# An antibody Fv against a Cro/CI family regulator

The starting design is an antibody Fv that sits across helices and adjoining loops of its target, a bacterial Cro/CI family transcriptional regulator. All structures and binding outcomes described here come from computation, not measurement.

Target sequence: MQIIVRLDVMLAKRKMKSKDLAEHIGISTQNLSLLKTGQVRGIRFETLAKICAALECQPGDLLEAVPEE

Starting design: VH: QITLKESGPTLVKPTQTLTLTCTFSGFSLDTILVGISWIRQPPGKALEWLALILANGHKRNNPSLKSRLTVTKDTSKNQVVLTMTNMDPVDTATYYCARSYRRYNFEYWGQGTLVTVSS VL: DIQMTQSPSSLSTSVGDRVTITCRASQGIDDDLAWYQQKPGKAPKLLIYEADSLYSGVASRFSGSGSGTDFTFTISSLQPEDVATYFCQQSDSDVFTFGQGTKLEIK

Predicted complex (target, then binder):
Amino acid sequence: MQIIVRLDVMLAKRKMKSKDLAEHIGISTQNLSLLKTGQVRGIRFETLAKICAALECQPGDLLEAVPEE
Amino acid sequence: QITLKESGPTLVKPTQTLTLTCTFSGFSLDTILVGISWIRQPPGKALEWLALILANGHKRNNPSLKSRLTVTKDTSKNQVVLTMTNMDPVDTATYYCARSYRRYNFEYWGQGTLVTVSS
Amino acid sequence: DIQMTQSPSSLSTSVGDRVTITCRASQGIDDDLAWYQQKPGKAPKLLIYEADSLYSGVASRFSGSGSGTDFTFTISSLQPEDVATYFCQQSDSDVFTFGQGTKLEIK
Repeated sequence: MQIIVRLDVMLAKRKMKSKDLAEHIGISTQNLSLLKTGQVRGIRFETLAKICAALECQPGDLLEAVPEE
Repeated sequence: QITLKESGPTLVKPTQTLTLTCTFSGFSLDTILVGISWIRQPPGKALEWLALILANGHKRNNPSLKSRLTVTKDTSKNQVVLTMTNMDPVDTATYYCARSYRRYNFEYWGQGTLVTVSS
Repeated sequence: DIQMTQSPSSLSTSVGDRVTITCRASQGIDDDLAWYQQKPGKAPKLLIYEADSLYSGVASRFSGSGSGTDFTFTISSLQPEDVATYFCQQSDSDVFTFGQGTKLEIK
């Protein structure tokens, strides 16, 4: 199983730009870009909670477990 | 109902420091995505954005005025304070505070306060 | 800073006419553009955000279009209460900037 990050889907759904989200939740645009493109080793629960609050969603809307290929 | 109101002196002498308070109601500046900006308008001229403070405490200042501006918040009093040093007659303007949510368009504005800088 | 240039600077037209105002950004700003109405002695009122989204409670005769650098604001049928100054604002850059305004009058 691998984890796919669906942040770009939720940003589009809420009509929010990633740069604005980064500023509101207090992380760098570079770090949010890495998360958006799945180039991260993990995400802190604190950060995940802030994203969920800002995008009005659940962690499962941002993270999807899929079979490896 | 969301409202904002600017308060402070209406006449300031050159070189003095201006302090303006934005008092708001109907929302909290603890809410994620909320921001308060200060914006001014010289008589007959375009609006100029001065500063922003977000719910998380993050701030921006217009770099053309950056060394002169301080913005702070007191969430418990529903207030944001602008301090602007070394006032000059060219700083004569109506000063507004305005609220944004999510994106940086300004949905709610105070009525504005005219500040005249004159000897 | 991103300079916002409006055209025309003033406009006089008749009730019922279509009004078109343009705003040009000095560099690309995606859809990070808002339009405001300001009447004398009053605070600005948000009409359009995200270039083409009508703000809640704003009359449907107001509309916006464009992306990138060239934006258009339209009043489909001018009403007497629409006499005001209209201006655009970009929020793409770290420094928000406004157009100089277009004064709209009825002849």

Residues are numbered sequentially along each chain, not by an antibody scheme. Heavy-chain Ile32 and Leu33 cover a patch formed by target Met16, His24, Ala53 and Ala54. CDR-H2 gathers around target Glu23, CDR-H3 reaches across target Met16 and His24, and light-chain aspartates face target Lys17 and Lys19. Each step is compared with the baseline, the best design so far.

## The light chain opposite the lysines

Following light-chain D92F+S93Y, the target is predicted to be bound about as well as by the baseline. Light-chain Asp92 makes a salt bridge and a backbone hydrogen bond to target Lys19, whereas phenylalanine only grazes it, and position 93 loses its faint contact. These interactions appear dispensable, but the edits are not kept.

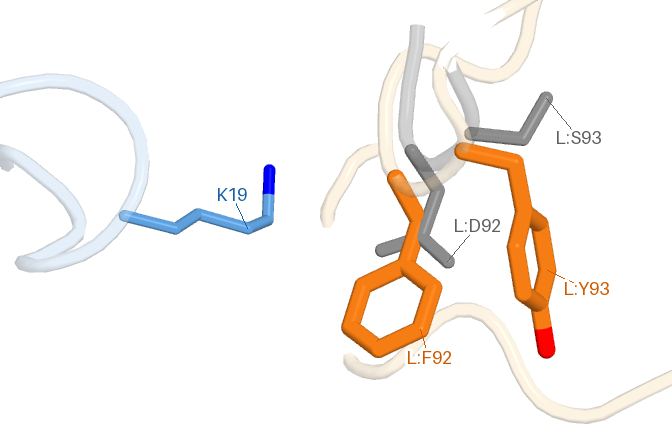
Light-chain D92F+S93Y beside target Lys19, with old side chains in gray, new ones in orange and target residues in blue. Dashes in these pictures mark polar contacts in a single prediction; the description keeps to bonds found in a majority of the models.

Light-chain D31K leaves the binder's predicted potency essentially unchanged. The aspartate's salt bridge to target Lys17 disappears, and the new lysine finds no steady partner. Light-chain Asp30 and Asp32 still pair with Lys17, which may cushion the loss. The baseline stands.

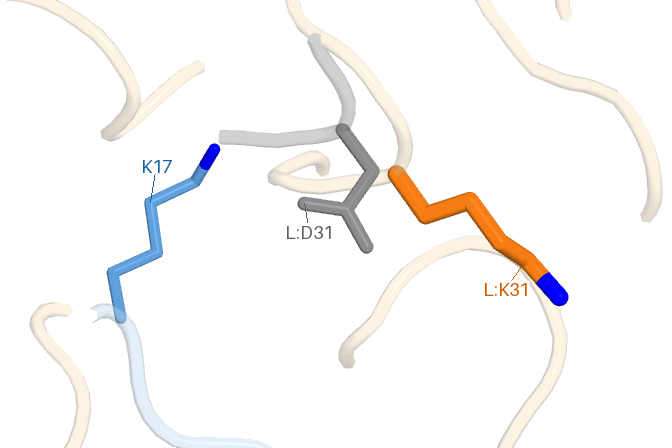
Light-chain D31K with target Lys17.

## The surroundings of target Glu23 and His24

Modelled binding after heavy-chain V34E+L54S moves sharply downward. In the baseline, heavy-chain Leu54 rests against target Glu23 and His24, while Val34 has no steady contact. The variant cannot be placed reliably on the target. Lost packing or a badly accommodated new charge could each be responsible.

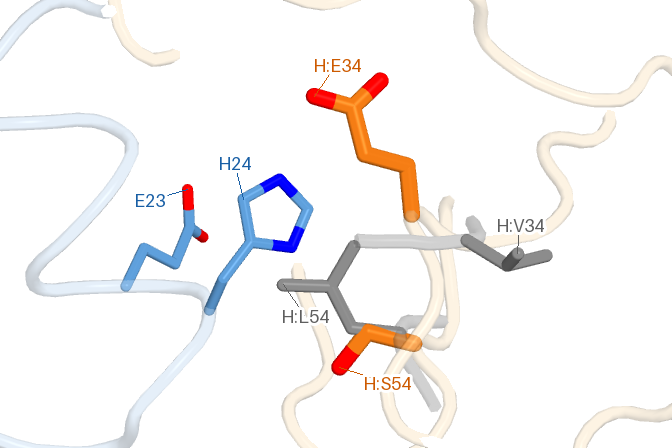
Heavy-chain V34E+L54S laid onto the earlier design's pose, with target Glu23 and His24.

With heavy-chain H58R+R60A, the target is expected to be bound less well than by the baseline. Both original residues engage target Glu23, the histidine through packing and a hydrogen bond, the arginine through a salt bridge. The variant's pose is uncertain, but an arginine two positions earlier apparently cannot replace that arrangement.

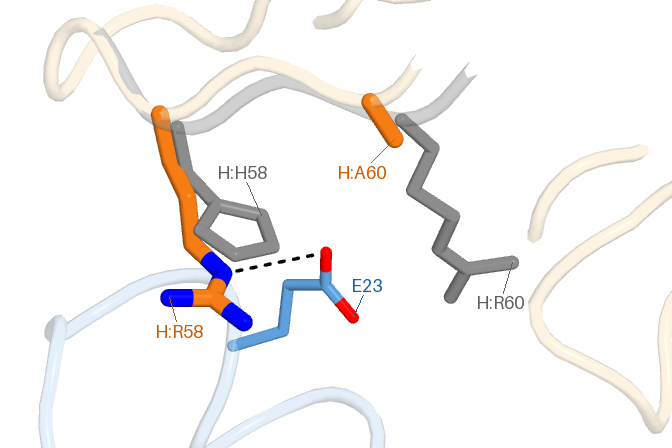
Heavy-chain H58R+R60A with target Glu23.

Heavy-chain L54Y + light-chain D92E renders the binder far less potent in the prediction. The edits enlarge the residue lying against target Glu23 and His24 and lengthen the acid paired with target Lys19. No dependable pose emerges. Crowding by the tyrosine is plausible, though the two effects cannot be separated.

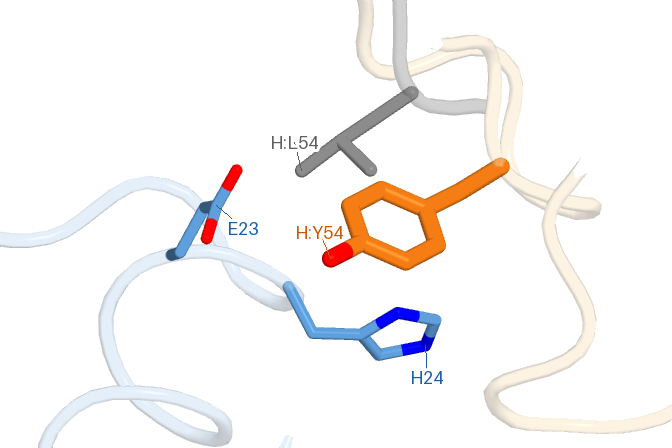
Heavy-chain L54Y with target Glu23 and His24.

Computed binding after heavy-chain Y104F + light-chain D32S moves neither clearly up nor down. Without the hydroxyl, heavy-chain residue 104 loses its hydrogen bond to target Glu23, but its ring still meets target His24 and now Asp20. Light-chain Ser32 hydrogen-bonds to target Lys17 in place of a salt bridge. These substitutes may offset the losses, and the baseline remains the starting design.

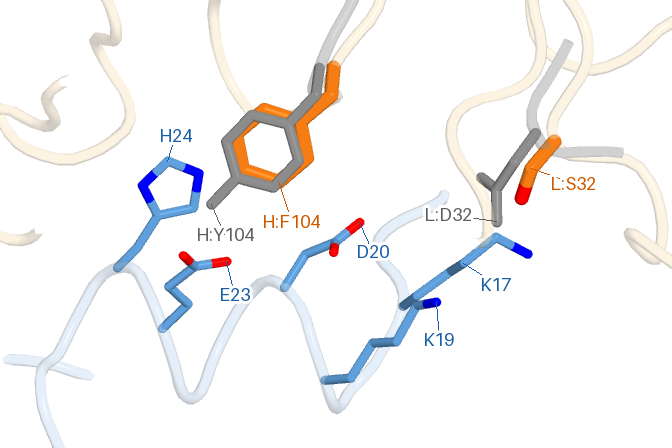
Heavy-chain Y104F + light-chain D32S among target Lys17, Lys19, Asp20, Glu23 and His24.

## The heavy-chain margins

Following heavy-chain Y101M, the target is predicted to be held about as well as before. The tyrosine only brushes target Glu56, and methionine makes no lasting contact. Neighboring heavy-chain Arg102 loses its salt bridge to Glu56 but gains a hydrogen bond to the backbone of target Arg14, perhaps an even exchange. The edit is set aside.

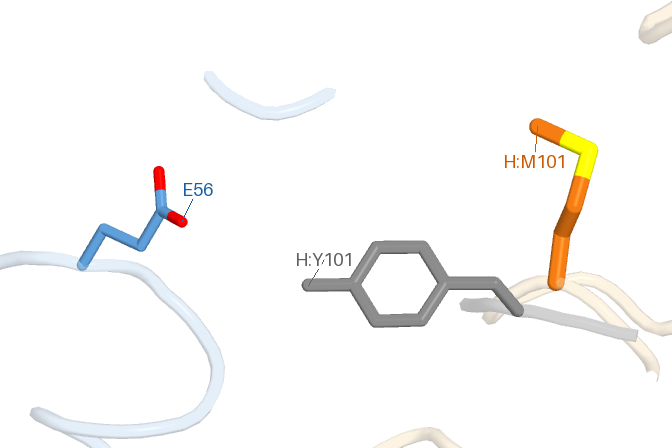
Heavy-chain Y101M with target Glu56.

Heavy-chain L52I makes the binder neither noticeably more nor less potent in the model. Neither isomer steadily touches the target. The salt bridge from light-chain Asp92 to target Lys19 drops out without evident cost, and the baseline is unchanged.

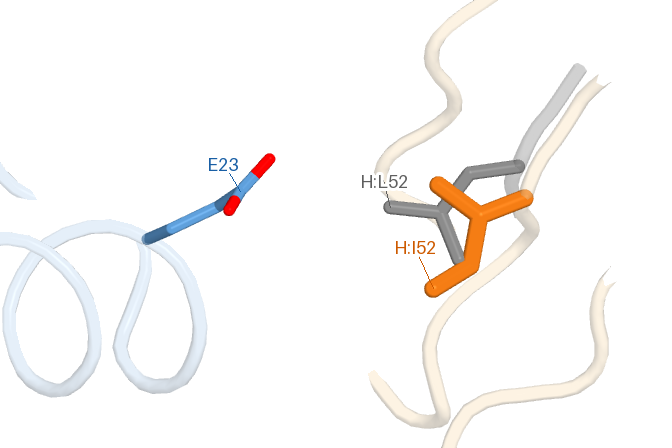
Heavy-chain L52I with target Glu23.

## Along the target from Arg14 to Lys19

Per the model, binding after light-chain E50Y moves upward. The glutamate hardly reaches target Lys15, whereas tyrosine lies against both Lys15 and Lys17. Lysine has a long hydrocarbon stem beneath its charge, and an aromatic ring resting there probably contributes more than an acid that forms no salt bridge. E50Y enters the baseline.

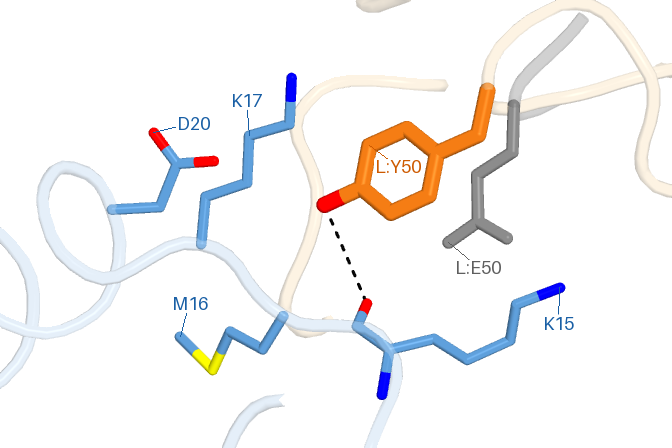
Light-chain E50Y with target Lys15, Met16, Lys17 and Asp20.

After heavy-chain V34L + light-chain Y50D, the target is predicted to be bound more weakly than by this new baseline. Aspartate gives up the ring's contacts with target Lys15 and Lys17 and makes no steady ones itself. Leucine, like valine, only skims target His24. The lost ring is the likelier cause, although the leucine may contribute.

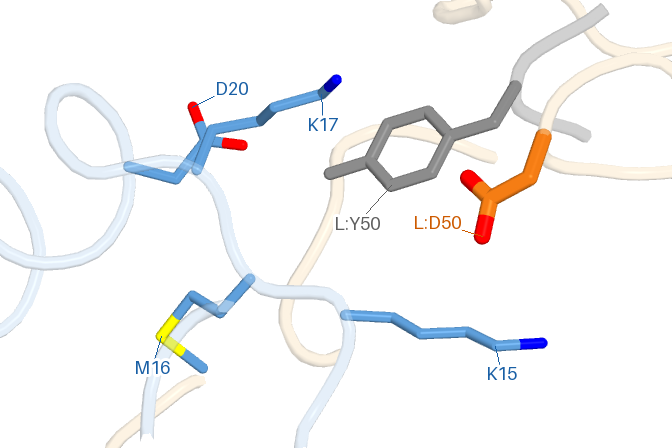
Light-chain Y50D with target Lys15, Met16, Lys17 and Asp20.

Heavy-chain L33D+R102L is computed to render the binder far less potent. Heavy-chain Leu33 normally nestles among target Met16, His24 and Ala54, while Arg102 touches target Arg14 and Met16 and pairs with Glu56. The variant has no trustworthy pose. Burying a carboxylate in a largely nonpolar patch is probably costly, but neither edit is tested alone.

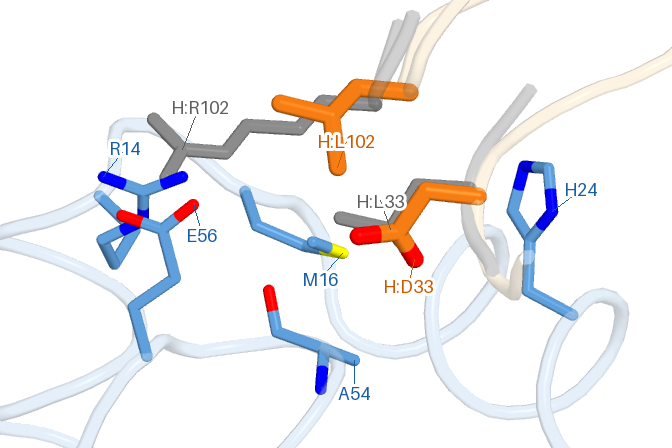
Heavy-chain L33D+R102L with target Arg14, Met16, His24, Ala54 and Glu56.

Predicted binding after light-chain S91V stays roughly level. Serine and valine both make only glancing contact with target Lys19, and no other contact shifts. The baseline keeps its serine.

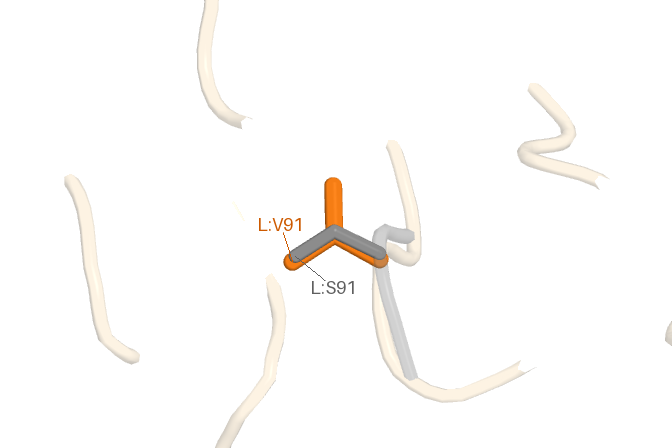
Light-chain S91V, with no target residue near enough to draw.

## The heavy-chain loops over target Met16 and His24

Following heavy-chain R102G, the target is expected to be bound better than by the baseline. The arginine lies against target Met16 and pairs with Glu56, but also brings its positive charge close to target Arg14. Glycine makes only light contacts, and heavy-chain Leu33 gains a backbone hydrogen bond to target His24. Relief of repulsion or a freer loop may outweigh the lost salt bridge. R102G is carried forward.

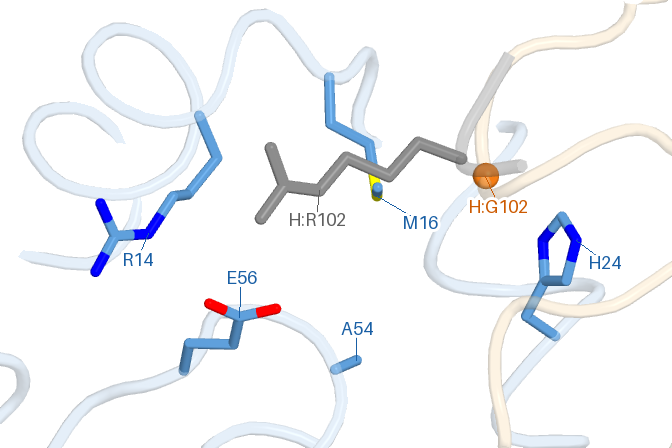
Heavy-chain R102G with target Arg14, Met16, His24, Ala54 and Glu56.

Heavy-chain I32D+V34Y leaves the binder with far lower predicted potency. The isoleucine fits against target Ile25, Lys50, Ala53 and Ala54, and aspartate holds none of these contacts. The tyrosine also loses valine's faint touch on target His24. Lost hydrophobic packing is a reasonable explanation, with the added bulk a possible second cause.

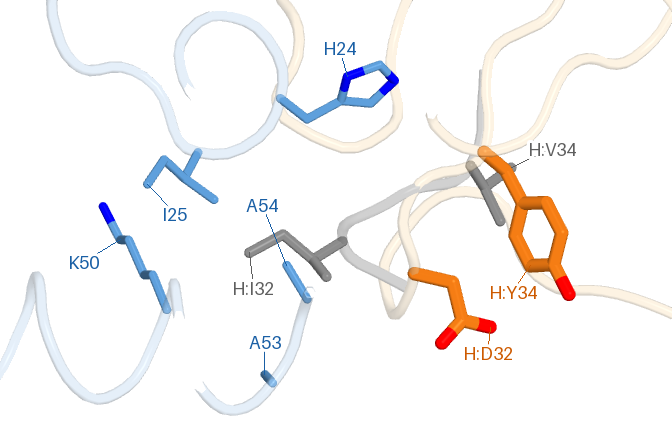
Heavy-chain I32D+V34Y with target His24, Ile25, Lys50, Ala53 and Ala54.

Modelled binding after heavy-chain G102A moves downward. The alanine makes a backbone hydrogen bond to target His24, but heavy-chain Leu33 loses its own, and light-chain Asp92 loses its salt bridge to target Lys19. A penalty for one methyl group suggests that the loop benefits from backbone shapes most accessible to glycine, which stays.

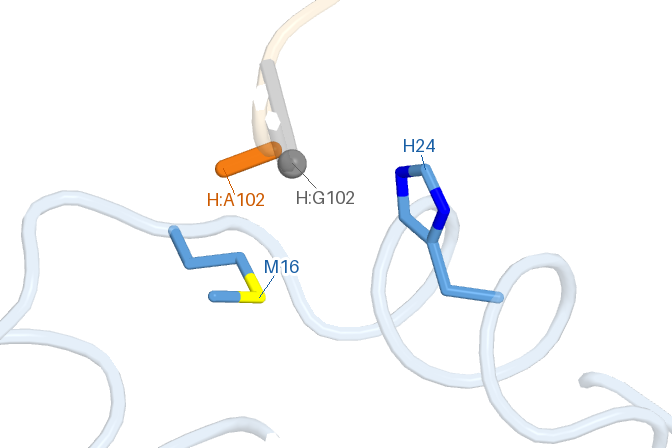
Heavy-chain G102A with target Met16 and His24.

With heavy-chain G35S+N105Y, the target is predicted to be bound more tightly than by the baseline. Neither position steadily contacts the target, before or after. The backbone hydrogen bond to target His24 passes from heavy-chain Leu33 to Gly102, and heavy-chain Arg103 settles against target Met16, while light-chain Asp32 and Tyr50 lose their packing against target Lys17. The benefit seems indirect, perhaps through loop support, and cannot be assigned to either edit. Both join the baseline.

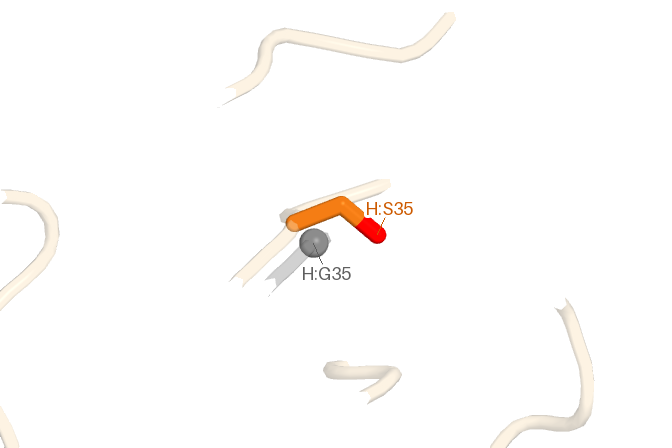
Heavy-chain G35S, with no target residue close enough to show.

Heavy-chain G102V renders the binder far less potent in the model. Valine keeps the backbone hydrogen bond to target His24 and adds contact with Met16. However, three heavy-chain residues lose packing: Ile32 against target Ala54, Arg103 against target Met16, and Tyr104 against target Asp20. Branching so near the backbone probably distorts the loop, consistent with glycine also outranking alanine and arginine.

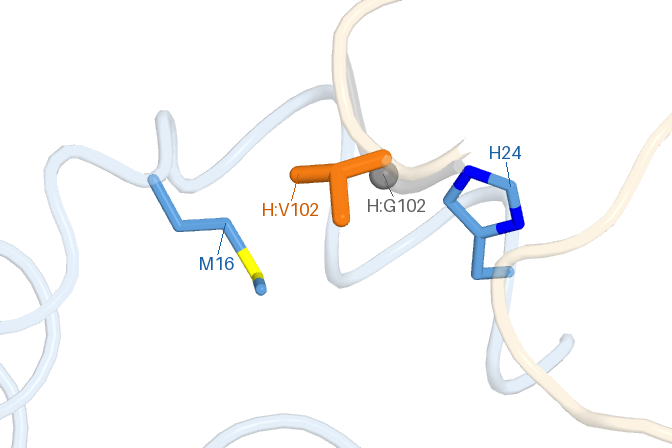
Heavy-chain G102V with target Met16 and His24.

## The acidic cluster at target Lys17

Computed binding after light-chain D31E moves steeply downward. Glutamate fails to keep the salt bridge to target Lys17, and light-chain Asp30 loses its bridge too, although light-chain Asp92 gains one. Because D31K is tolerated on an earlier baseline, losing one bridge is an insufficient explanation. A wider disturbance of the cluster may matter, but the contacts do not fully account for so large a drop.

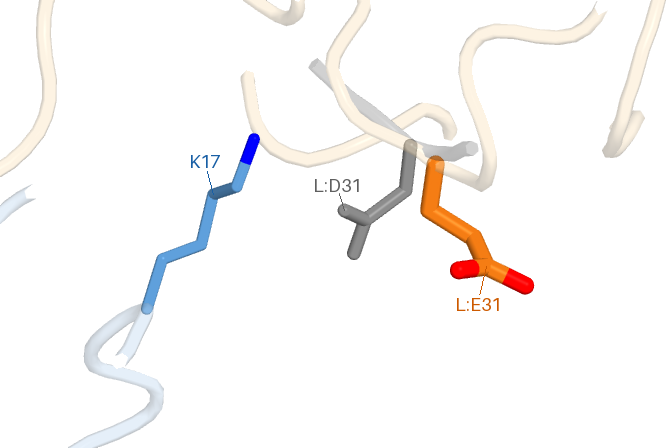
Light-chain D31E with target Lys17.

## The interface as a whole

The best design of the series carries light-chain E50Y and heavy-chain G35S+R102G+N105Y. It has a confidently modelled interface and is predicted to bind far better than the starting design.

Final design: VH: QITLKESGPTLVKPTQTLTLTCTFSGFSLDTILVSISWIRQPPGKALEWLALILANGHKRNNPSLKSRLTVTKDTSKNQVVLTMTNMDPVDTATYYCARSYGRYYFEYWGQGTLVTVSS VL: DIQMTQSPSSLSTSVGDRVTITCRASQGIDDDLAWYQQKPGKAPKLLIYYADSLYSGVASRFSGSGSGTDFTFTISSLQPEDVATYFCQQSDSDVFTFGQGTKLEIK

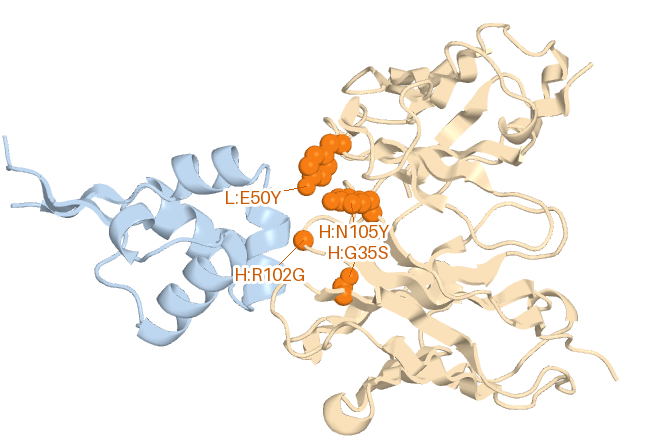
The whole final complex, with the target in pale blue, the binder in pale orange and side chains that differ from the start as orange spheres.

The predictions favor aliphatic side chains at heavy-chain 32 and 33, over the target patch around Met16, His24, Ala53 and Ala54. They also favor retaining heavy-chain Leu54, His58 and Arg60, which offer target Glu23 packing, a hydrogen bond and a countercharge. Both preferences rest on paired edits, as does the benefit of heavy-chain Ser35 with Tyr105. Single edits support glycine at heavy-chain 102, tyrosine at light-chain 50 against target Lys15, and aspartate over glutamate at light-chain 31, opposite target Lys17.

The changes to avoid, by the same predictions, are acids in the hydrophobic patch, disruption of the residues around target Glu23, and added side chains at heavy-chain 102. Heavy-chain Val34 is also safest left alone, since every pair of edits that replaces it ranks lower. Salt bridges to target Lys19 and Glu56 appear expendable, so close packing and a suitable loop shape seem to count for more than pairing every charge.